# Tuning a minibinder against ferredoxin:thioredoxin reductase

The target, ferredoxin:thioredoxin reductase: MRKMRVAKEDVLKLYQRLDDEAEASGYHLNPDIEFTKELIRGLLTNEQRYGYWACPCRLASGAREEDLDIVCPCDYRDPDLTEYDQCYCALYVSEKVVRGEKTTDSIPERRGGAPERPKGKASSKTLPELPLPVWRCRVCGYLCARETPPEVCPICKARRERFEKFI

The starting 70-residue minibinder: QSRKEFTEKFYIKHAIYNYKMYVSETSEKKKQELYEIARMFASFVSEENFLKYFPEYKDDLEFFYDPNFR

A model of the two together, with the target as the first chain:
Amino acid sequence: MRKMRVAKEDVLKLYQRLDDEAEASGYHLNPDIEFTKELIRGLLTNEQRYGYWACPCRLASGAREEDLDIVCPCDYRDPDLTEYDQCYCALYVSEKVVRGEKTTDSIPERRGGAPERPKGKASSKTLPELPLPVWRCRVCGYLCARETPPEVCPICKARRERFEKFI
Amino acid sequence: QSRKEFTEKFYIKHAIYNYKMYVSETSEKKKQELYEIARMFASFVSEENFLKYFPEYKDDLEFFYDPNFR
């Protein structure tokens, strides 16, 4: 067999972990359990291939530095949830989808067309000059004011590369 | 369109997107990954419904559904 082998038990374990973490942070996994398990199998397969959770619905480059935007949860999750009530894979969905008020659908690929990421701009309209930059964890939203982002997020344990300058 | 039809079209659009990348891909490792993604999505939709929604892919159905395709 040439294909990667992911145990059913590992899929169920990660499913429960991600569901718990999502609900704790105000996110929802797709209620179609069998589909969601296959996406999670894809995450585990990509972890075996590359050492990180590259998006299961996109082709990864295999270089972590080039794939940071599609490490799940990806950079596009929040804008896609806001605009379309689902992320590109439909692993994450809005409460409307969970309640059956909206169905999943094909959505445009935001990757490659996304606006340039803010460089920690200070809003000239409202924000004063701050003595330290503010960093945001892209995974969980933790904010901190430090010269550099923390090595590990104290909330979700995401590594420094997942932080962005917020202000 | 019914909820089932919307969801099935979502699966097939992802399957087709990855199939198109597979056709143009030259790396055998990446082709194998695209093959796996495309067939995973197609596995949630019957061949009959795939063809019903996307008849222009009638000559490509073996890629998605033939267990012996390589």
């Amino acid at each position: 067999m040439r294909k990667m082998r992911v145990a059913k038990e590992d899929v169920l374990k990660l499913y429960q972990r991600l569901d718990d973490e999502a609900e704790a942070s105000g996110y929802h996994l797709n209620p179609d359990i069998e589909f969601t398990k296959e996406l999670i199998r894809g995450l585990l397969t990509n972890e075996q291939r590359y050492g990180y959770w590259a998006c299961p619905c996109r082709l990864a480059s295999g270089a972590r530095e080039e794939d940071l935007d599609i490490v799940c949860p990806c950079d596009y999750r929040d804008p896609d949830l806001t605009e379309y009530d689902q992320c590109y894979c439909a692993l994450y969905v809005s409460e409307k989808v969970v309640r059956g008020e909206k169905t999943t659908d094909s959505i445009p690929e935001r990757r490659g067309g996304a606006p340039e990421r803010p460089k920690g701009k200070a809003s000239s309209k409202t924000l004063p000059e701050l003595p330290l930059p503010v960093w945001r964890c892209r995974v969980c939203g933790y904010l901190c004011a430090r010269e550099t982002p923390p090595e590990v997020c104290p909330i979700c344990k995401a590594r420094r590369e997942r932080f962005e300058k917020f202000i | 369109q019914s909820r089932k039809e919307f969801t099935e079209k979502f699966y097939i659009k992802h399957a087709i997107y990855n199939y198109k990348m597979y056709v143009s891909e030259t790396s055998e490792k990446k082709k194998q990954e695209l093959y796996e993604i495309a067939r995973m999505f197609a596995s949630f939709v019957s061949e009959e419904n795939f063809l019903k929604y996307f008849p222009e892919y009638k000559d490509d159905l073996e890629f998605f559904y033939d267990p012996n395709f390589r």

Two binder helices cover a site made of target helices and loops. Helix 1 meets target Asp32, Tyr88, Ala90 and the loop from Thr103 to Ser106. Helix 2 meets target Glu34, Glu38, Arg49, Tyr50, Cys57 and Leu59. Both bring aromatic side chains against target Phe35.

The structures and binding effects described here, however plausible, are computed predictions rather than measurements. Each round makes a mutation in the template, the best binder so far, and is judged against it.

## 1. Arginine 3 to methionine

Grafting arginine 3 to methionine onto the template loosens its predicted grip on the target. Binder Arg3, at the start of helix 1, rests against target Thr103. Methionine keeps a long, flexible side chain but gives up the charge and the hydrogen-bond donors. The variant cannot be placed reliably on the target, so which loss matters is unclear.

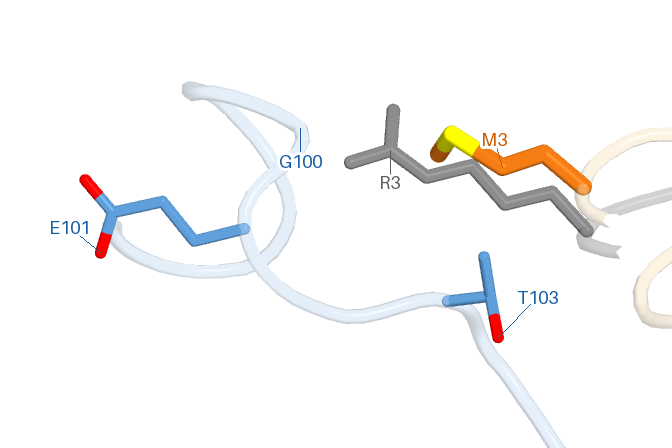
Arginine 3 to methionine, with the old side chain in gray, the new one in orange, and target Gly100, Glu101 and Thr103 in blue. Each close-up shows one of several predicted models, with close polar atoms joined by dashes; the text goes by what most predictions agree on, which may be fewer bonds.

## 2. Arginine 3 to valine

By the model's reckoning, the arginine 3 to valine variant is a weaker binder than the template. Valine is short, branches close to the backbone and favors helices less than arginine does. It may fall short of target Thr103, though there is no dependable structure to check. Binder Arg3 stays.

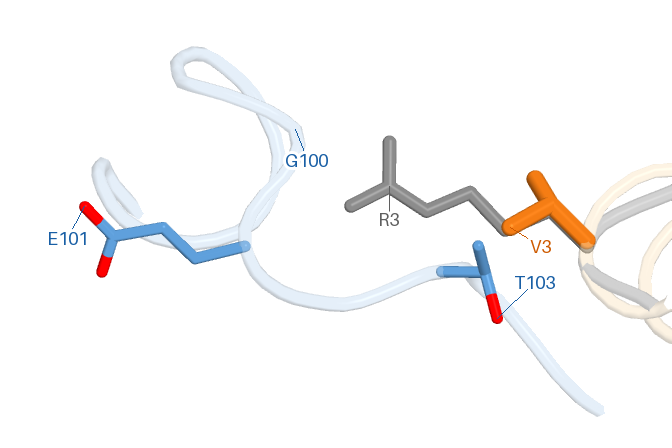
Arginine 3 to valine, beside target Gly100, Glu101 and Thr103.

## 3. Methionine 21 to glutamine

The methionine 21 to glutamine mutant looks like an improvement in the prediction. Neither side chain at this helix 1 position keeps a steady contact with the target, so contacts do not explain the gain. A polar amide may simply suit the local surroundings better. Gln21 joins the template.

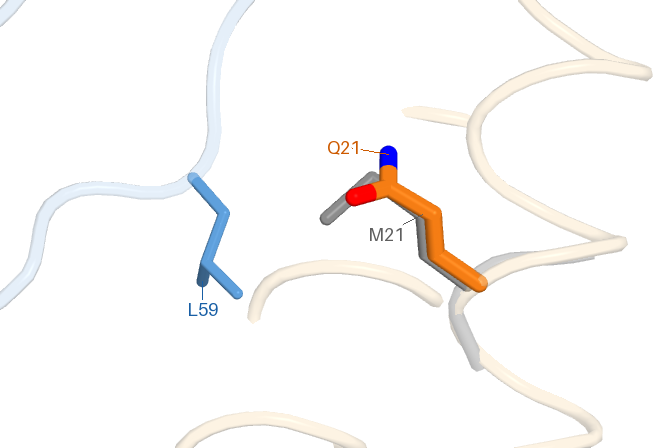
Methionine 21 to glutamine, shown with target Leu59.

## 4. Arginine 3 to methionine

As a result of mutating arginine 3 to methionine, now alongside binder Gln21, predicted affinity decreases sharply. In this template, Arg3 lies against target Gly100 and Thr103 and hydrogen-bonds to the Gly100 backbone. A methionine side chain cannot donate that bond, which may matter in this background, but the variant's placement is uncertain. The mutation is set aside.

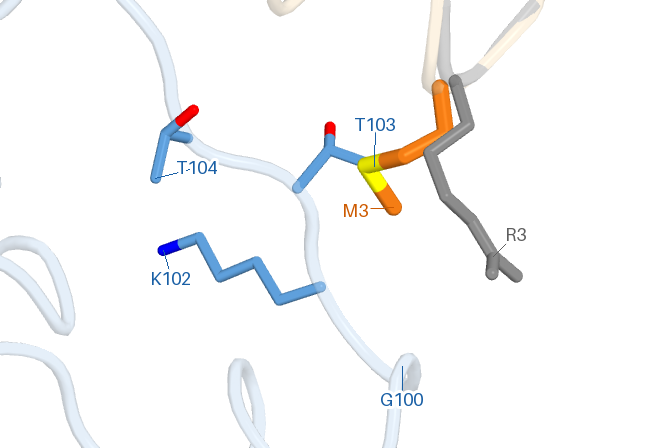
Arginine 3 to methionine, laid onto the template's pose near target Gly100, Lys102, Thr103 and Thr104.

## 5. Glutamate 36 to lysine

With the binder carrying glutamate 36 to lysine, the modelled complex appears less stable than the template's. Binder Glu36, on helix 2, forms a salt bridge with target Arg49. No trustworthy arrangement emerges for the variant, but reversing the charge plausibly turns attraction into repulsion. Glu36 is kept.

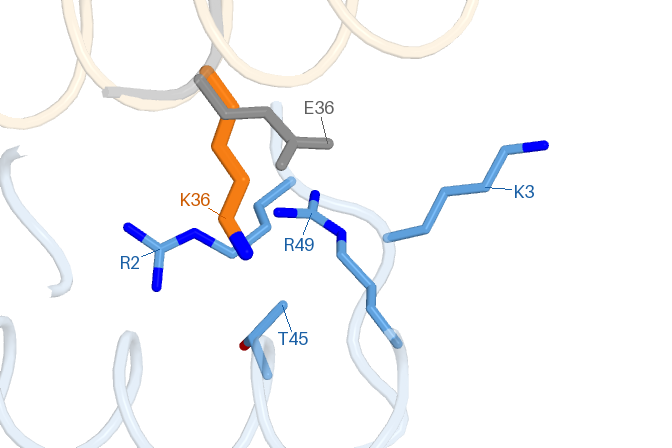
Glutamate 36 to lysine, overlaid on the template's pose with target Arg2, Lys3, Thr45 and Arg49.

## 6. Leucine 34 to tyrosine

After leucine 34 is mutated to tyrosine, the binder is expected to bind more loosely. Binder Leu34 makes a nonpolar contact from helix 2 to target Leu59. A larger, rigid ring with a polar tip may fit that spot poorly, although the model does not settle on a position for the variant. Leu34 remains.

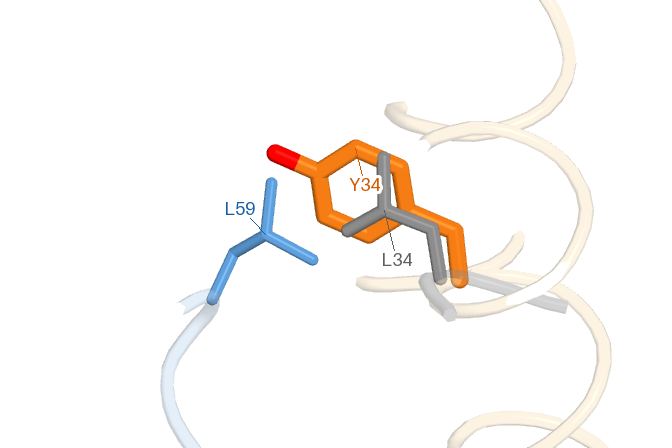
Leucine 34 to tyrosine, next to target Leu59.

## 7. Asparagine 18 to aspartate

Introducing asparagine 18 to aspartate into the template greatly loosens its computed grip. Binder Asn18, on helix 1, only grazes target Cys57, and the variant has no reliable placement, so the contacts say little. Aspartate has almost the same shape, which suggests that the cost comes from adding a negative charge or losing the amide's donor group. Asn18 stays.

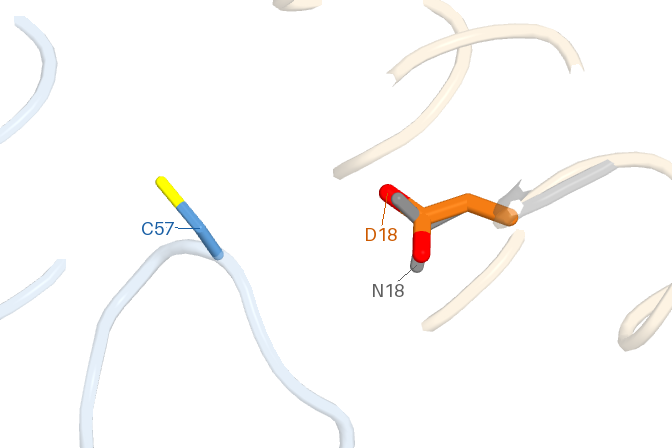
Asparagine 18 to aspartate, laid onto the template's pose beside target Cys57.

## 8. Glutamate 33 to leucine

The model rates the glutamate 33 to leucine variant a far weaker binder than the template. Binder Glu33, on helix 2, sits against target Arg49 and Leu59 and hydrogen-bonds to target Tyr50. The variant's geometry is unresolved, but a branched hydrocarbon could crowd the polar groups there while offering them no partner. The template keeps Glu33.

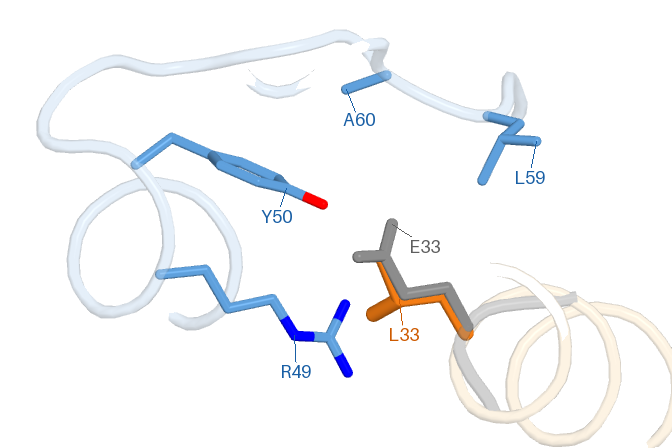
Glutamate 33 to leucine, overlaid on the template's pose with target Arg49, Tyr50, Leu59 and Ala60.

## 9. Glutamate 25 to methionine

As modelled, the glutamate 25 to methionine mutant looks like a step forward. This binder loop position just brushes target Leu59 both before and after, so no new contact accounts for the gain. An uncharged, greasy side chain may be a better neighbor for leucine than a carboxylate is. Met25 is carried forward with Gln21.

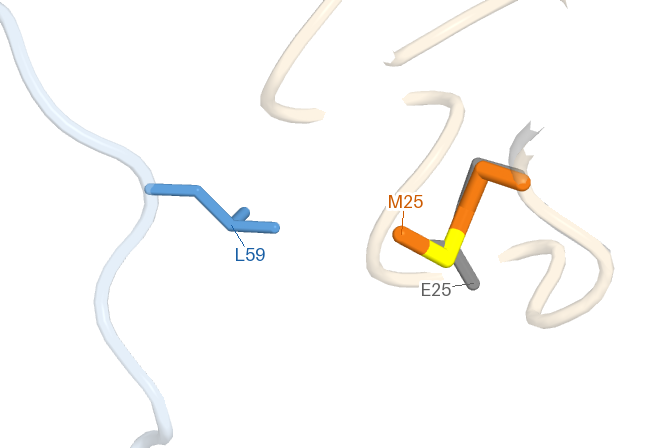
Glutamate 25 to methionine, near target Leu59.

## 10. Phenylalanine 6 to arginine

As a result of mutating phenylalanine 6 to arginine, predicted affinity increases greatly. Binder Phe6, on helix 1, makes only glancing contact with target Thr103, Thr104 and Asp105. Arginine forms a salt bridge with Asp105, and elsewhere binder Glu33 gains one with target Arg49. A flexible, positive side chain probably suits this polar, acidic stretch better than an aromatic ring. Arg6 enters the template.

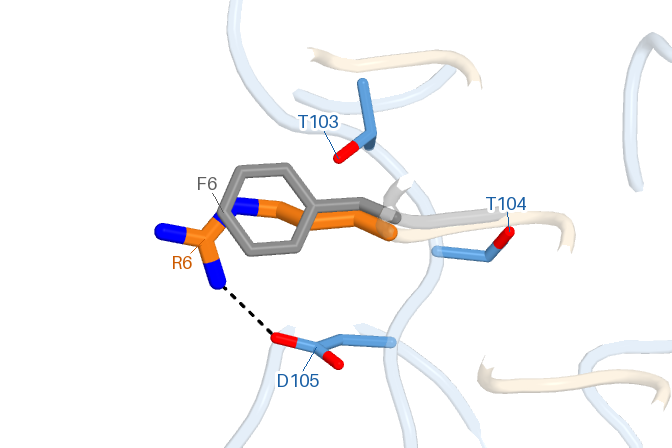
Phenylalanine 6 to arginine, alongside target Thr103, Thr104 and Asp105.

## 11. Lysine 30 to alanine

With lysine 30 to alanine in the binder, the computed complex appears much less stable than the template's. Both side chains at this helix 2 position contact target Leu59. Elsewhere, binder Phe10 picks up target Thr104 and binder Ile37 picks up target Arg58, but binder Arg6 loses its salt bridge to target Asp105. Shortening the side chain may let the binder shift, at a cost the added contacts do not repay. Lys30 is retained.

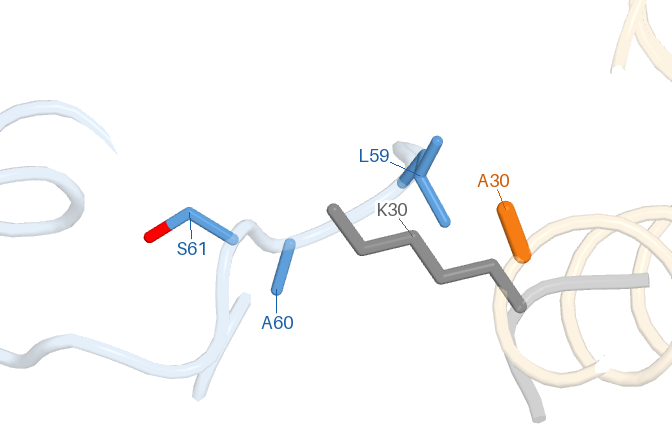
Lysine 30 to alanine, with target Leu59, Ala60 and Ser61.

## 12. Phenylalanine 44 to histidine

After phenylalanine 44 is mutated to histidine, the binder is predicted to bind far more loosely. Binder Phe44, on helix 2, lies across target Glu34, Phe35 and Glu38, while histidine keeps only the last two. Despite the flanking acids, this patch seems to reward a broad nonpolar face, which the smaller, more polar ring supplies less well. Phe44 stays.

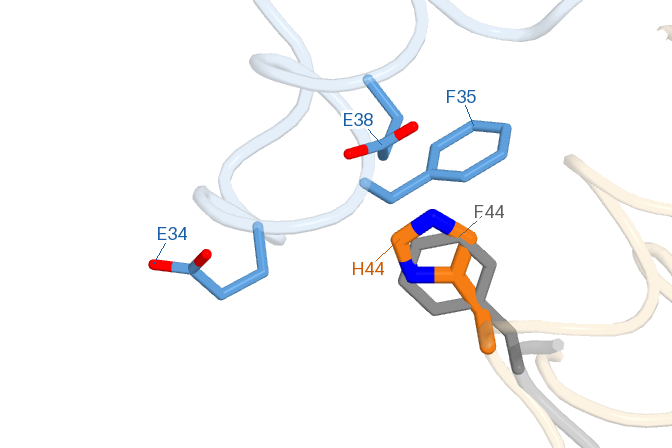
Phenylalanine 44 to histidine, facing target Glu34, Phe35 and Glu38.

## 13. Glutamate 33 to serine

Grafting glutamate 33 to serine onto the template leaves its predicted grip about the same. Serine gives up the salt bridge to target Arg49 and the hydrogen bond to target Tyr50, and only skims those residues and target Leu59. Meanwhile binder Phe10 gains contact with target Thr104.

Glutamate's bonds may barely repay the cost of shedding its water. Leucine's penalty in round 8 therefore more likely reflects misplaced nonpolar bulk than missing bonds. The template keeps Glu33.

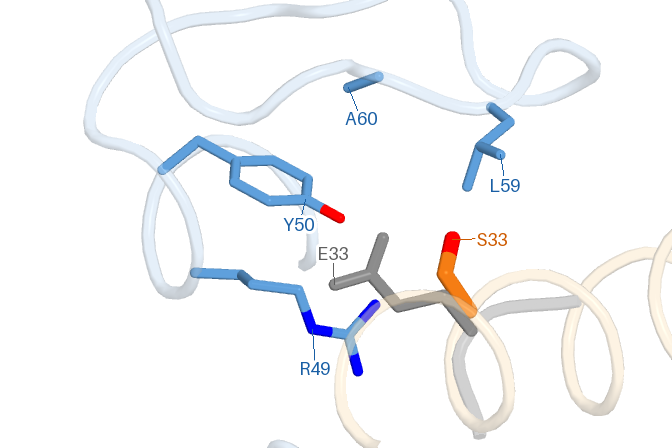
Glutamate 33 to serine, among target Arg49, Tyr50, Leu59 and Ala60.

## 14. Lysine 13 to isoleucine

By the model's estimate, the lysine 13 to isoleucine variant binds more weakly than the template. Either side chain reaches from helix 1 to target Ser106. The variant even adds contacts with target Thr103, through packing by binder Arg6 and a hydrogen bond from binder Thr7, so contacts do not explain the decline. Lysine's charge or flexibility may suit this polar loop, and Lys13 remains.

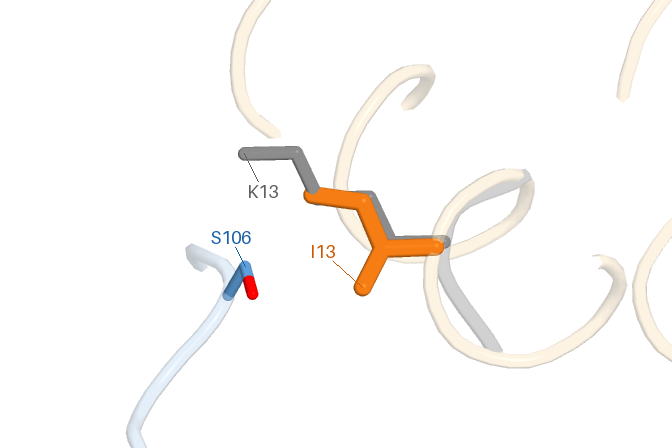
Lysine 13 to isoleucine, beside target Ser106.

## 15. Arginine 3 to methionine

On the template holding Arg6, Gln21 and Met25, the arginine 3 to methionine mutant looks like a predicted improvement. The hydrogen bond to the target Gly100 backbone goes, but methionine keeps contact with target Thr103 and adds target Lys102. Binder Thr7 also gains hydrogen bonds to target Thr103 and to the side chain and backbone of target Thr104.

The same mutation fares badly in rounds 1 and 4. Since then the template has acquired Met25 and Arg6, which may steady the complex enough to make Arg3 dispensable. Arg6, one helical turn away, is the natural suspect, but no variant separates the two. Met3 is adopted.

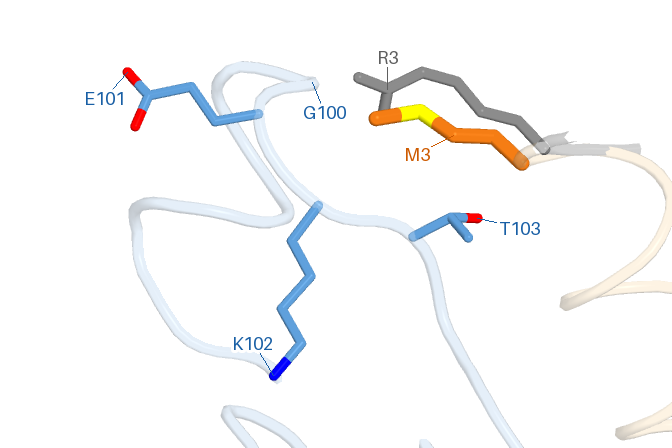
Arginine 3 to methionine, with target Gly100, Glu101, Lys102 and Thr103.

## 16. Phenylalanine 10 to leucine

As a result of mutating phenylalanine 10 to leucine, computed affinity falls steeply. Binder Phe10, on helix 1, touches target Phe35, Cys89, Ala90, Asp105 and Ser106, bridging separate stretches of the chain. Leucine is also hydrophobic but probably lacks the size and flat shape to span them, though the variant yields no convincing bound structure. Phe10 stays.

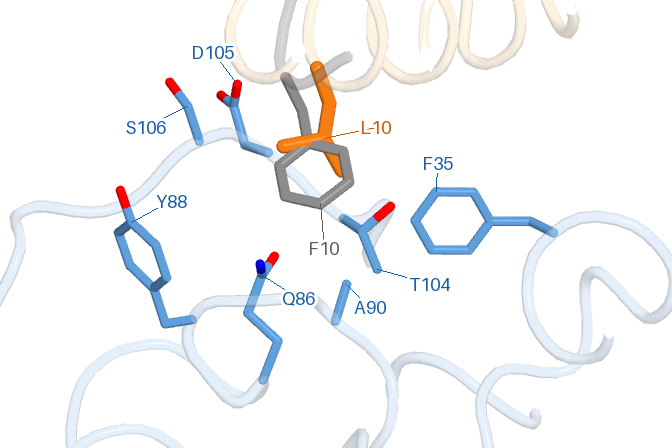
Phenylalanine 10 to leucine, among target residues including Phe35, Tyr88, Ala90, Asp105 and Ser106.

## What the target wants

The best design overall carries Met3, Arg6, Gln21 and Met25, and is predicted to bind far better than the start.

Its sequence: QSMKERTEKFYIKHAIYNYKQYVSMTSEKKKQELYEIARMFASFVSEENFLKYFPEYKDDLEFFYDPNFR

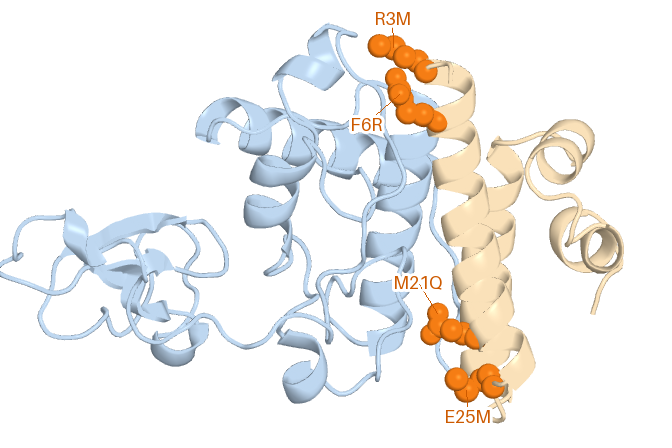
The whole final complex, with the target in pale blue, the binder in pale orange and the side chains that differ from the start as orange spheres.

The predictions favor an aromatic center around target Phe35, with phenylalanine at binder positions 10 and 44. Binder Tyr11 and Phe41 share that center, and binder His14 hydrogen-bonds to the target Tyr88 backbone, though these three are untested.

Along the target loop from Lys102 to Ser106, they favor long, positive side chains at binder positions 6 and 13. In the final model, binder Arg6 rests against target Thr103 and Asp105 without the earlier salt bridge, so its value may extend beyond that bond. Binder Met3 is favored only in the background that includes Arg6 and Met25.

Near target Arg49 and Leu59, the preferred binder residues are Lys30, Leu34 and an acidic Glu36, with glutamate or serine at 33. Neutral Asn18, Gln21 and Met25 are also favored in the binder despite little or no direct contact.

The predictions argue against shrinking binder positions 10, 30 or 44, and against aspartate at 18, lysine at 36, tyrosine at 34, or branched nonpolar side chains at 13 and 33.